Editing a nanobody against a Sel1 repeat protein

Target, a Sel1 repeat protein or one domain of it: MEKGNILAINNLGVLYDRNKNYKKAREYYLMAINKKCSFAYNNLGNLYEDIYQDYEKAKELYSKCFKETENTEALICIAKLYSNYYSDDEKAKKYLEKAMKLGNVEARHILECHFK

Starting nanobody: QVQLVESGGGLVQPGGSLRLSCAASGSGFSDITRGWYRQAPGKQRELVAHIGNFNRKDYADSVKGRFTISRDNAKNTVYLQMNSLKPEDTAVYYCNERRYRYFFTANYDPEVEDSWGQGTQVTVSS

This is the structural model for those sequences.
């Protein structure tokens, strides 16, 4: 019941995000984050990365997502930042290795297929 | 929204080489595939090569071993090195950037946005 309401707040953020109303999207994501919605960390991180090109803020949000929820997909998001925007494949590999050691199957596949 | 600026096309003899460049305006999308398509007169536009996250590269069978795609992330530019050119490589070459925007909560179908350059002619004269 409470989790359904929290997801509804996050989903409203996604609706505004898809409609390019980024101000309202951010507001709803922040409300969902305040209610501890893990999805909203990643969605807001993507908003800062994709729309505002604020890669440090995106990394901060992905880091908080991992710290608070142990969601290892956030580590892959950080790795993508290092590969795509910081041109630092060594750091990208280190974050993928961390995710793999924590059981993330996607990180293992990326390491095997793209980093040897 | 994103602009793609192509260069490097032209006329070349069979067996020759060309290097295409495609510079993109700063895109912030978290999942991006950049690459090259080509279209010869009377034919469908076909994939030549593209490069994605973590340097994943894919090539059309017809160009494997002759073409190499690469990128310079600092310049937001992708390159297509075309060696051993043949008359059948004659086409307009289009730079493409396909951007995926993922949302956590909905189904897993991303929003997909394609950006295209205006094309550059490559002619391999016999």
């Amino acid at each position: 019941m409470e989790k359904g309401n929290i997801l509804a707040i996050n989903n409203l953020g996604v609706l505004y995000d898809r409609n390019k109303n980024y101000k309202k999207a951010r507001e709803y994501y922040l409300m969902a984050i305040n209610k501890k919605c893990s999805f909203a960390y990643n969605n807001l991180g993507n908003l800062y990365e994709d729309i505002y090109q604020d890669y440090e803020k995106a990394k901060e949000l992905y880091s908080k997502c991992f710290k608070e929820t142990e969601n290892t997909e956030a580590l892959i998001c950080i790795a993508k930042l290092y590969s795509n925007y910081y041109s630092d494949d060594e750091k990208a590999k280190k974050y993928l290795e961390k995710a793999m050691k924590l059981g993330n199957v996607e990180a293992r596949h990326i390491l095997e297929c793209h980093f040897k | 929204q994103v602009q793609l600026v192509e260069s490097g096309g032209g006329l070349v003899q069979p067996g020759g080489s060309l290097r295409l460049s495609c510079a993109a305006s700063g895109s912030g999308f978290s999942d991006i595939t950049r690459g090259w398509y080509r279209q010869a007169p009377g034919k469908q536009r076909e994939l030549v090569a593209h490069i994605g996250n973590f340097n994943r590269k894919d090539y059309a069978d017809s160009v494997k071993g002759r073409f190499t795609i690469s990128r310079d992330n600092a310049k937001n530019t992708v390159y297509l090195q075309m060696n051993s050119l043949k008359p059948e490589d004659t086409a307009v070459y289009y730079c493409n950037e396909r951007r995926y925007r993922y949302f956590f909560t909905a189904n897993y179908d991303p929003e997909v946005e394609d950006s295209w350059g205006q094309g550059t002619q490559v002619t391999v004269s016999s």

The site is mostly helical. The binder's CDR1 lies by target Asp50 and Lys80, CDR2 by Ala79, Leu96 and His114, and CDR3 by Val14, Arg18 and Phe39. Numbering is sequential along each chain, with no antibody scheme, and edits always refer to the binder. All structures and binding effects here, however plausible, are computed rather than measured.

The first mutant carries D109I and E111D in CDR3. Asp109 has no steady contact, and Glu111 only grazes target Arg18. Versus the starting design, it is predicted to be the stronger binder, and it becomes the working design. Ile109 brushes Arg18, Asp111 forms a salt bridge with it, and binder Ser30 gains a backbone hydrogen bond to target Tyr85. The shorter acid may be better placed, though neither edit is tested alone.

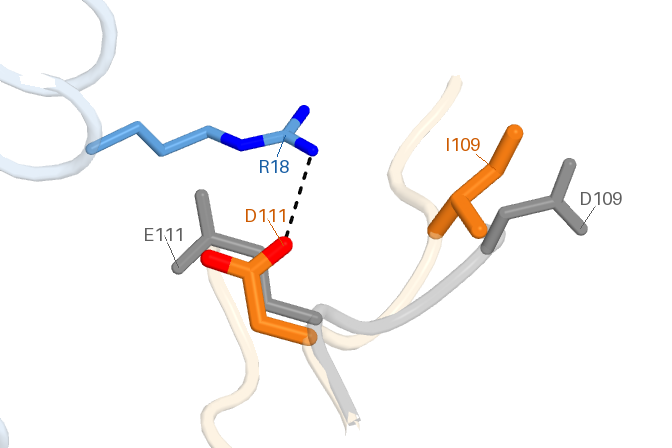
E111D and D109I beside target Arg18, with old side chains gray, new ones orange and target residues blue. In every panel, a dashed line is a polar contact in that particular model; the description keeps to bonds found in a majority of the models.

Next come S30L and N55T. Ser30 hydrogen-bonds to target Glu49, Asp50, Asn84 and Tyr85, and Asn55 to target Asp89. The predicted interaction suffers. Leu30 rests on Glu49 and Lys80, keeping only the backbone bond to Tyr85, while Thr55 has no steady partner. Either loss could be responsible.

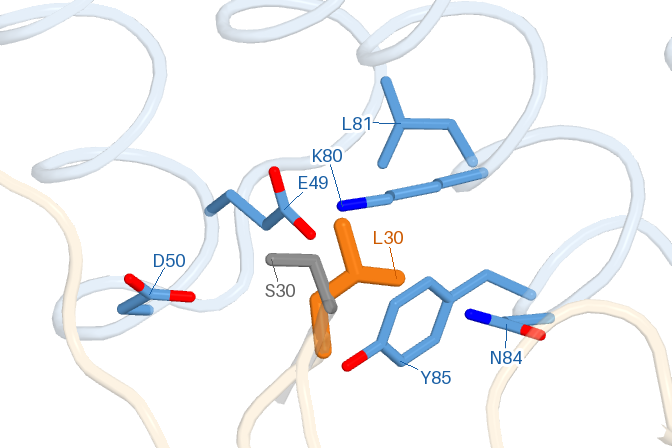
S30L with target Glu49, Asp50, Lys80, Asn84 and Tyr85.

N53V, F54Y, R101F and D111S come together. Asn53 hydrogen-bonds to target Asn84, and Phe54 sits in a pocket that includes target Ala79, Leu96, Ile110 and Phe115. Arg101 forms salt bridges with target Asp17 and Asp50, and Asp111 with Arg18. Should these edits be adopted, the target is expected to be held far more weakly. No reliable pose emerges, plausibly because both charged partners are gone.

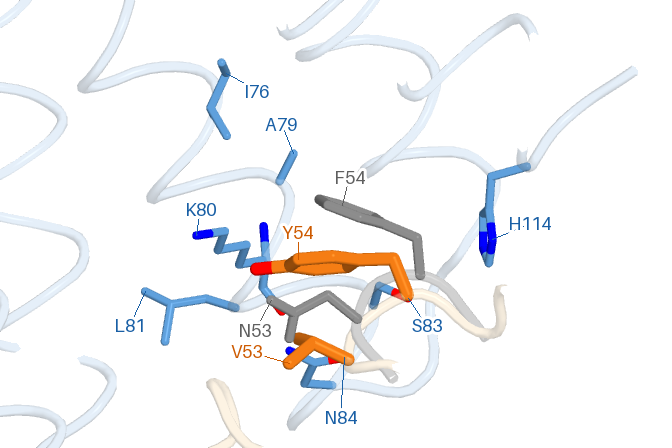
F54Y and N53V laid onto the earlier pose, near target Ala79, Lys80, Asn84 and His114.

Another mutant combines R56Q, R101K and F103M. Arg56 lies against target His114, Arg101 bridges the two aspartates, and Phe103 covers target Val14, Asp17 and Arg18. In brief, the prediction is much worse. The binder cannot be placed with confidence. Lysine keeps the charge but lacks arginine's broad guanidinium group, which may be needed to span both acids.

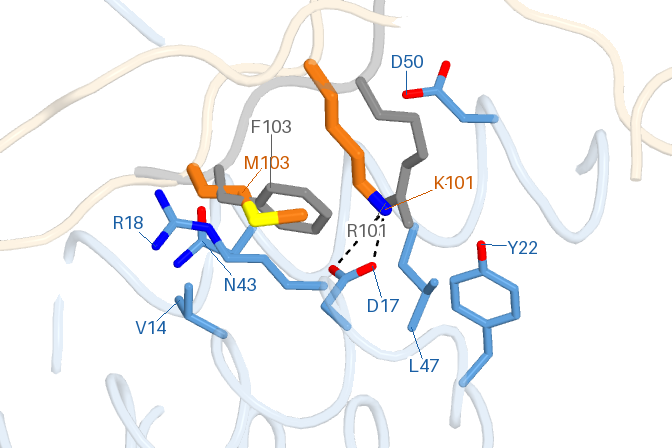
F103M and R101K near target Val14, Asp17, Arg18 and Asp50.

I32K, F103Y and Y108P follow. Of the old residues, only Phe103 steadily touches the target, at Val14, Asp17 and Arg18. Relative to the working design, these edits make a better predicted binder, and all are carried forward. Tyr103 covers the same patch, while Lys32 and Pro108 make no lasting contact. Binder Asn73 gains a hydrogen bond to target Ser87 and the Ile109 backbone one to Arg18, though CDR1 loses its backbone bonds to Tyr85. Proline may steady CDR3, but the cause is unresolved.

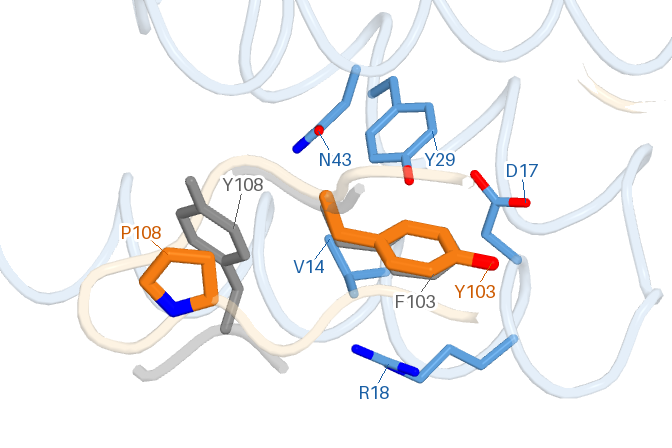
F103Y and Y108P with target Val14, Asp17 and Arg18.

The next edits are S30H, D31W and Y103M. Ser30 bonds to target Glu49 and Asp50, Asp31 forms a salt bridge with target Lys80, and Tyr103 covers the Val14 patch. Versus the working design, this is probably a far weaker binder. His30 bonds to target Asn46 and Lys80 instead, Trp31 leans on Lys80, and Met103 keeps the same neighbors. Crowding in CDR1 or the missing ring at 103 could be the cost.

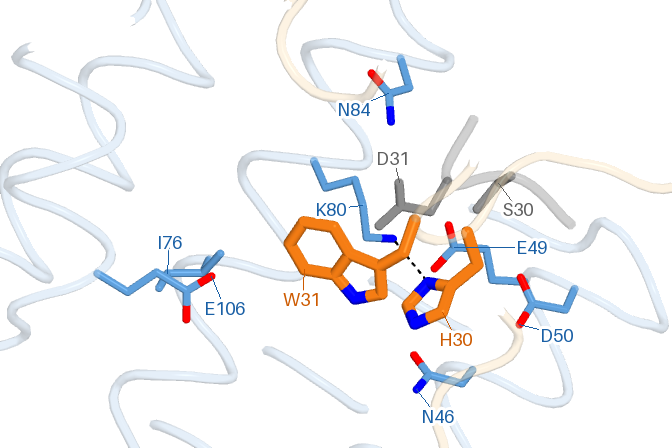
S30H and D31W among target Asn46, Glu49, Asp50 and Lys80.

S27D, G28L, F54L and Y103F make up the next mutant. Ser27 and Gly28 skim target Gln53, Phe54 fills its pocket, and Tyr103 lies on Val14. The modelled interaction suffers badly. Asp27 has no steady contact, the Leu28 backbone bonds to Gln53, and Phe103 keeps the patch. Leu54 no longer reaches target Ser83, Ala92 or His114, suggesting an underfilled pocket, though the CDR1 edits may contribute.

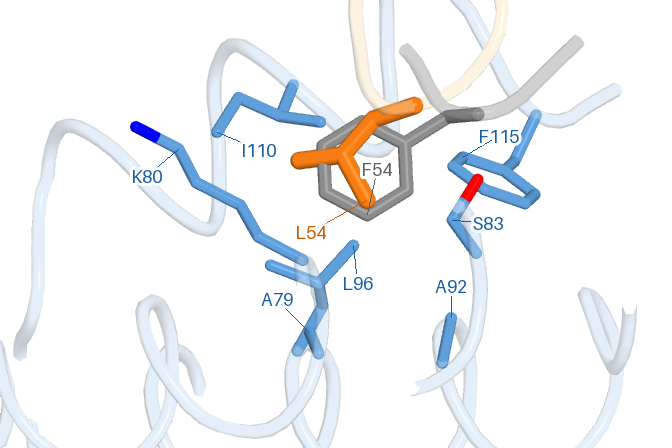
F54L with target Ala79, Ser83, Ala92, Leu96, Ile110 and Phe115.

Next are N53S, R56M and Y103V, at residues touching target Asn84, His114 and the Val14 patch, respectively. With these adopted, the predicted hold on the target is far weaker. Ser53 and Met56 keep their partners, but Val103 reaches only Val14. A short branched side chain is probably too small to extend to Asp17 and Arg18.

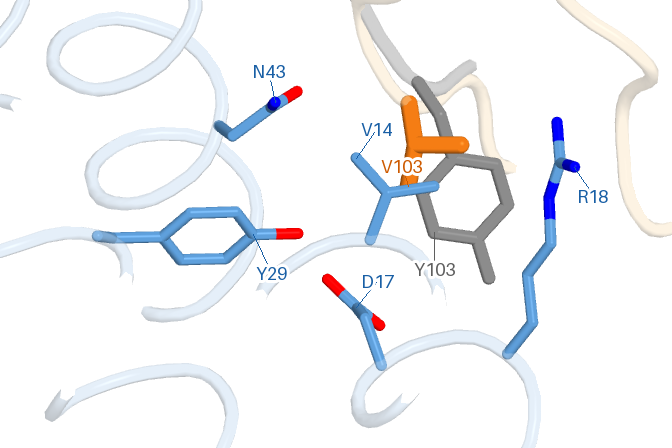
Y103V beside target Val14, Asp17 and Arg18.

G28T, R101P and I109P are tried together. Gly28 grazes target Asp50 and Gln53, Arg101 pairs with Asp17 and Asp50 and rests on Ile51, and the Ile109 backbone bonds to Arg18. The computed verdict is much worse. Thr28 and Pro109 make only glancing contact, and Pro101 nothing steady. Losing the salt bridges is a likely cause, and proline also lacks a backbone hydrogen to donate.

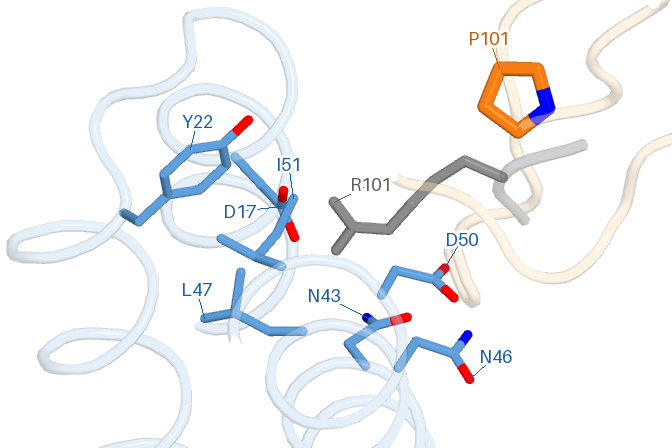
R101P near target Asp17, Asp50 and Ile51.

Then come G28D, S30L, Y103N and I109P. Gly28 and Ser30 lie by target Asp50, while Tyr103 and Ile109 both meet target Arg18. Relative to the working design, these make a far poorer predicted binder. There is no dependable pose to inspect. An acid beside Asp50 may be repelled, and asparagine offers much less surface than tyrosine.

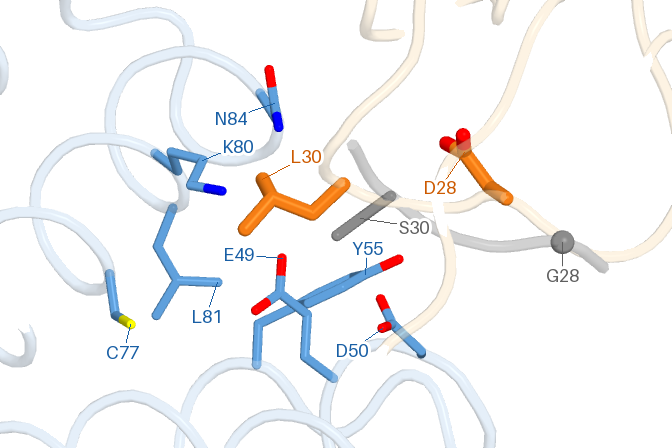
S30L and G28D laid onto the earlier pose, near target Glu49, Asp50, Tyr55 and Asn84.

F54P, Y103G and F104S each replace an aromatic residue. Phe54 occupies its pocket and Tyr103 its patch. Phe104 lies against target Phe39, Asn42, Asn43, Glu73 and Cys77, with backbone bonds to Asn10 and Asn43. Versus the working design, this is probably a much weaker binder. Its position on the target is uncertain, likely because so much buried surface disappears.

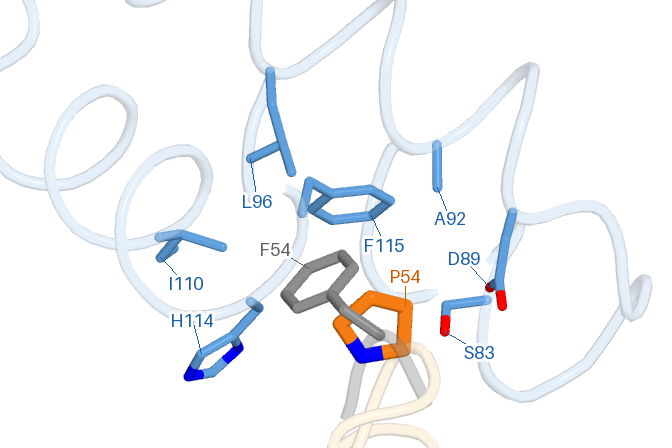
F54P laid onto the earlier pose, near target Ser83, Leu96, Ile110 and Phe115.

The next mutant has D31N, F54W and Y103F. Asp31 pairs with target Lys80, Phe54 sits in the pocket, and Tyr103 covers Val14, Asp17 and Arg18. The predicted interaction is essentially unaffected, and the working design stays. Asn31 hydrogen-bonds to Lys80, Trp54 keeps most pocket contacts, and Phe103 keeps its patch. Unless effects cancel, the pocket accepts a larger ring, and neither the charge at 31 nor the hydroxyl at 103 is essential.

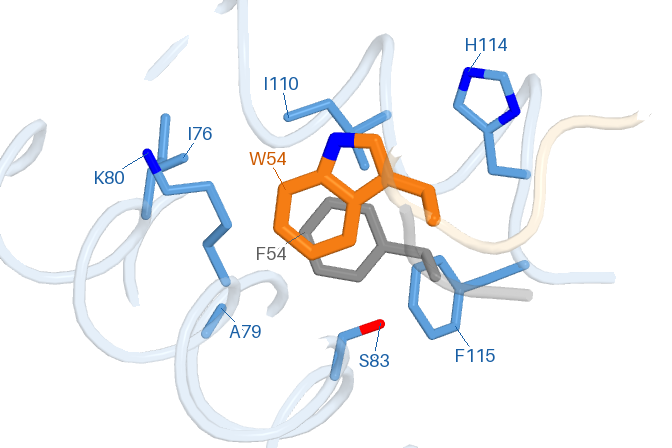
F54W among target Ala79, Lys80, Ile110, His114 and Phe115.

G28N, D31T, R56S and F104L follow. The old residues meet target Asp50, Lys80, His114 and the Phe39 surface, respectively. Should these be adopted, the target is expected to be held more weakly. Asn28 and Ser56 keep their neighbors, but Thr31 leaves Lys80 and Ser30 loses bonds to target Glu49 and Asp50. Leu104 retains its backbone bonds yet packs only against Phe39 and Asn42, so reduced coverage may contribute.

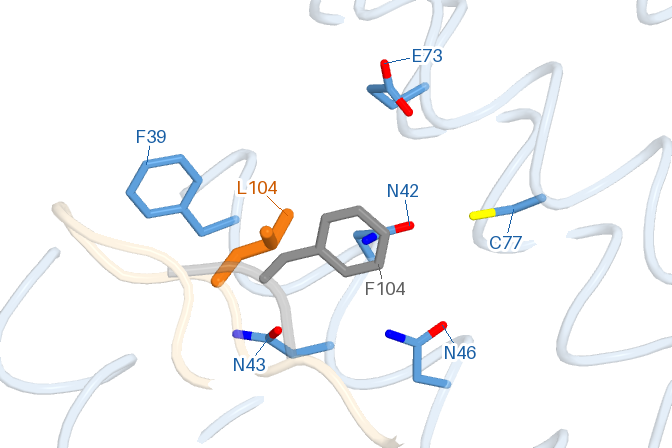
F104L with target Phe39, Asn42, Asn43, Glu73 and Cys77.

D31Q and F104N alter the partners of target Lys80 and the Phe39 surface. In a word, the prediction is worse. Gln31 only brushes Asp50 and Lys80. Asn104 keeps the backbone bonds and adds a hydrogen bond to Asn43, but packs on Phe39 alone. A small amide seems a poor substitute for the broad ring, although the edit at 31 may share the cost.

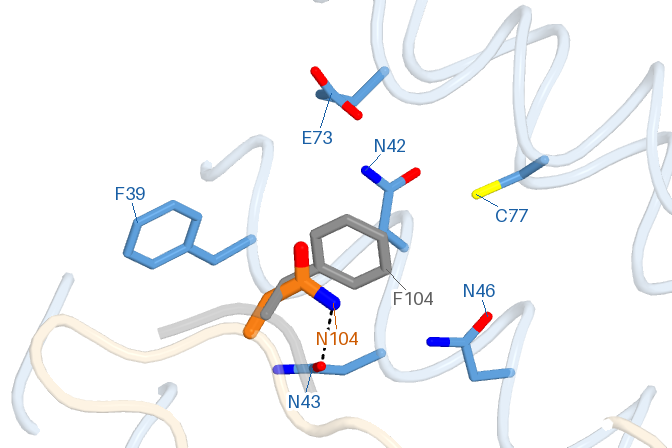
F104N beside target Phe39, Asn42 and Asn43.

Next are F29Y, Y103Q, F104N and T105W. Phe29 rests on target Asp50, Tyr103 and Thr105 on target Val14, and Phe104 on the Phe39 surface. Relative to the working design, the result is a much poorer predicted binder. Tyr29 stays on Asp50, and Gln103 touches Val14 and bonds to Arg18. Asn104 loses most packing and the Asn10 bond, Trp105 only skims target Asn11, and binder Tyr102 loses its backbone bond to target Asn46. Removing adjacent rings probably unseats this stretch of CDR3.

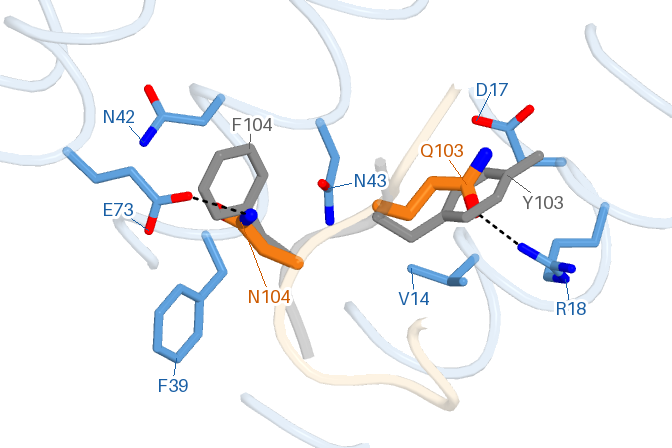
F104N and Y103Q near target Val14, Arg18, Phe39 and Asn43.

N53G and Y103K change residues that meet target Asn84 and the Val14 patch. Versus the working design, this is probably a far weaker binder. Gly53 cannot make the side-chain bond to Asn84, Lys103 touches Val14 and Asp17 but not Arg18, and binder Tyr102 again lets go of target Asn46. Besides lacking a ring, lysine may be repelled by Arg18.

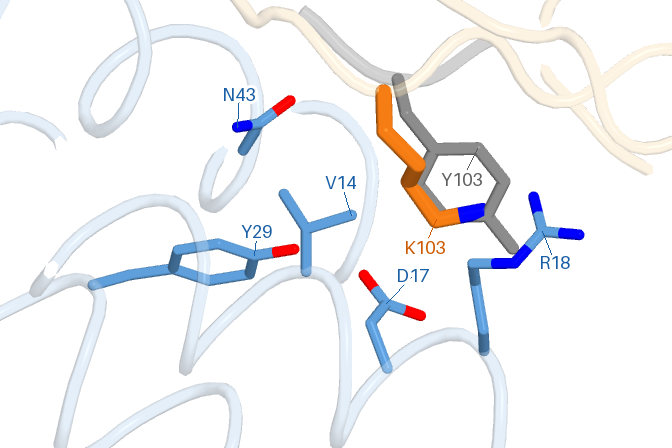
Y103K with target Val14, Asp17 and Arg18.

R101K, Y103H and F104E all fall in CDR3, where the old residues engage the target's aspartate pair, Val14 patch and Phe39 surface. The modelled interaction suffers greatly. No trustworthy pose is found. Glutamate would bring a negative charge near target Glu73, a plausible penalty alongside the changes at 101 and 103.

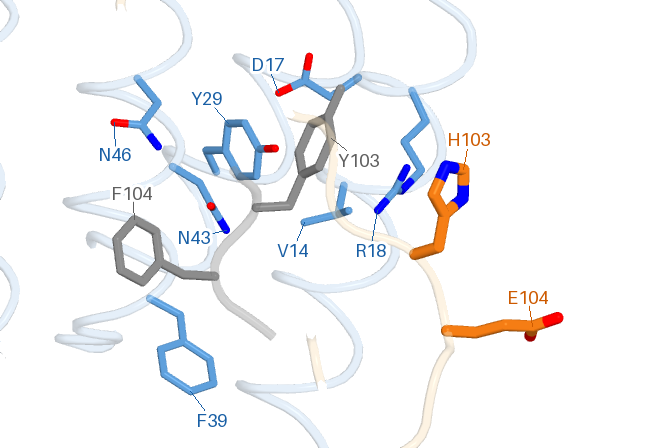
F104E and Y103H laid onto the earlier pose, near target Val14, Arg18, Phe39 and Asn43.

S30L, D31N, R56K and A106E come together. Ser30 bonds to target Glu49 and Asp50, Asp31 pairs with Lys80, Arg56 rests on His114, and Ala106 grazes Phe39. With these adopted, the target is predicted to be held more tightly, and the edits are kept. Leu30 now packs against target Tyr55, Asn84 and Tyr85, with a backbone bond to Asn84, and the Gly28 backbone bonds to Tyr55. Asn31 only brushes Lys80, Lys56 stays on His114, and Glu106 rests on target Leu7 and hydrogen-bonds to Asn11. S30L appeared earlier in weaker mutants, so its value may depend on how CDR1 sits, or the gain may come from the other edits.

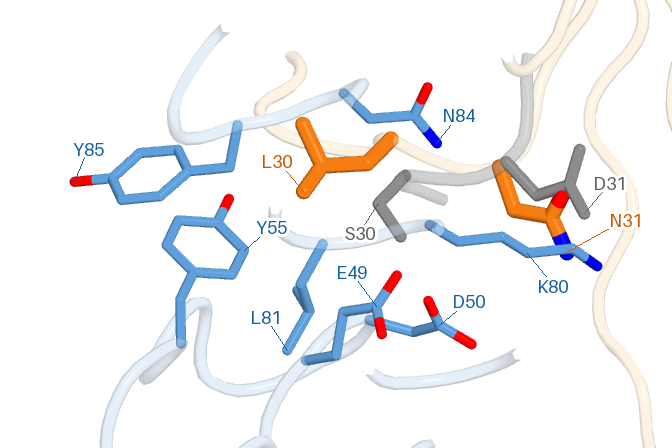
S30L and D31N among target Glu49, Tyr55, Lys80, Asn84 and Tyr85.

This mutant is the best overall, with a confidently modelled interface and far better predicted binding than the start. It carries S30L, D31N, I32K, R56K, F103Y, A106E, Y108P, D109I and E111D.

Final nanobody: QVQLVESGGGLVQPGGSLRLSCAASGSGFLNKTRGWYRQAPGKQRELVAHIGNFNKKDYADSVKGRFTISRDNAKNTVYLQMNSLKPEDTAVYYCNERRYRYYFTENPIPDVEDSWGQGTQVTVSS

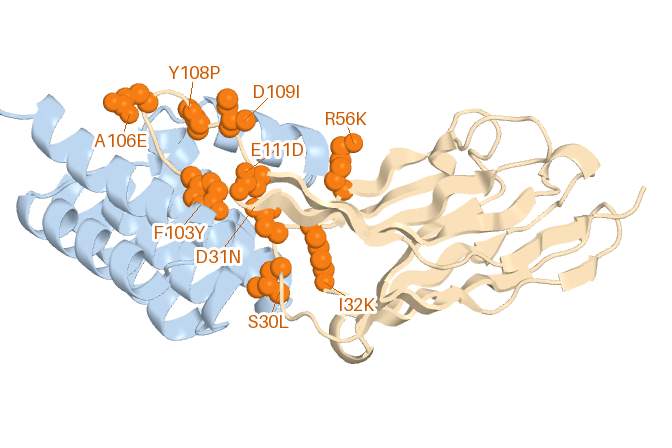
The final complex, with the target pale blue, the binder pale orange and side chains that differ from the start as orange spheres.

The predictions favor a binder built on three aromatic residues and an arginine, though every mutant combines edits and single effects remain inferences. Position 54 suits phenylalanine or tryptophan in the target's Leu96 and Ile110 pocket. Position 103 suits tyrosine or phenylalanine across target Val14, Asp17 and Arg18, and 104 suits phenylalanine against target Phe39. Arg101 belongs between target Asp17 and Asp50, where even lysine appears only in much weaker mutants.

Around this core, the predictions favor binder Asn53 and Asn55 bonding to target Asn84 and Asp89, Asp111 pairing with target Arg18, and Glu106 reaching target Asn11. Position 30 can hold serine or, in the right setting, leucine, and 31 can hold aspartate or asparagine. They disfavor replacing Gly28 or Arg101, and trading the rings at 54, 103 and 104 for smaller, polar or charged side chains.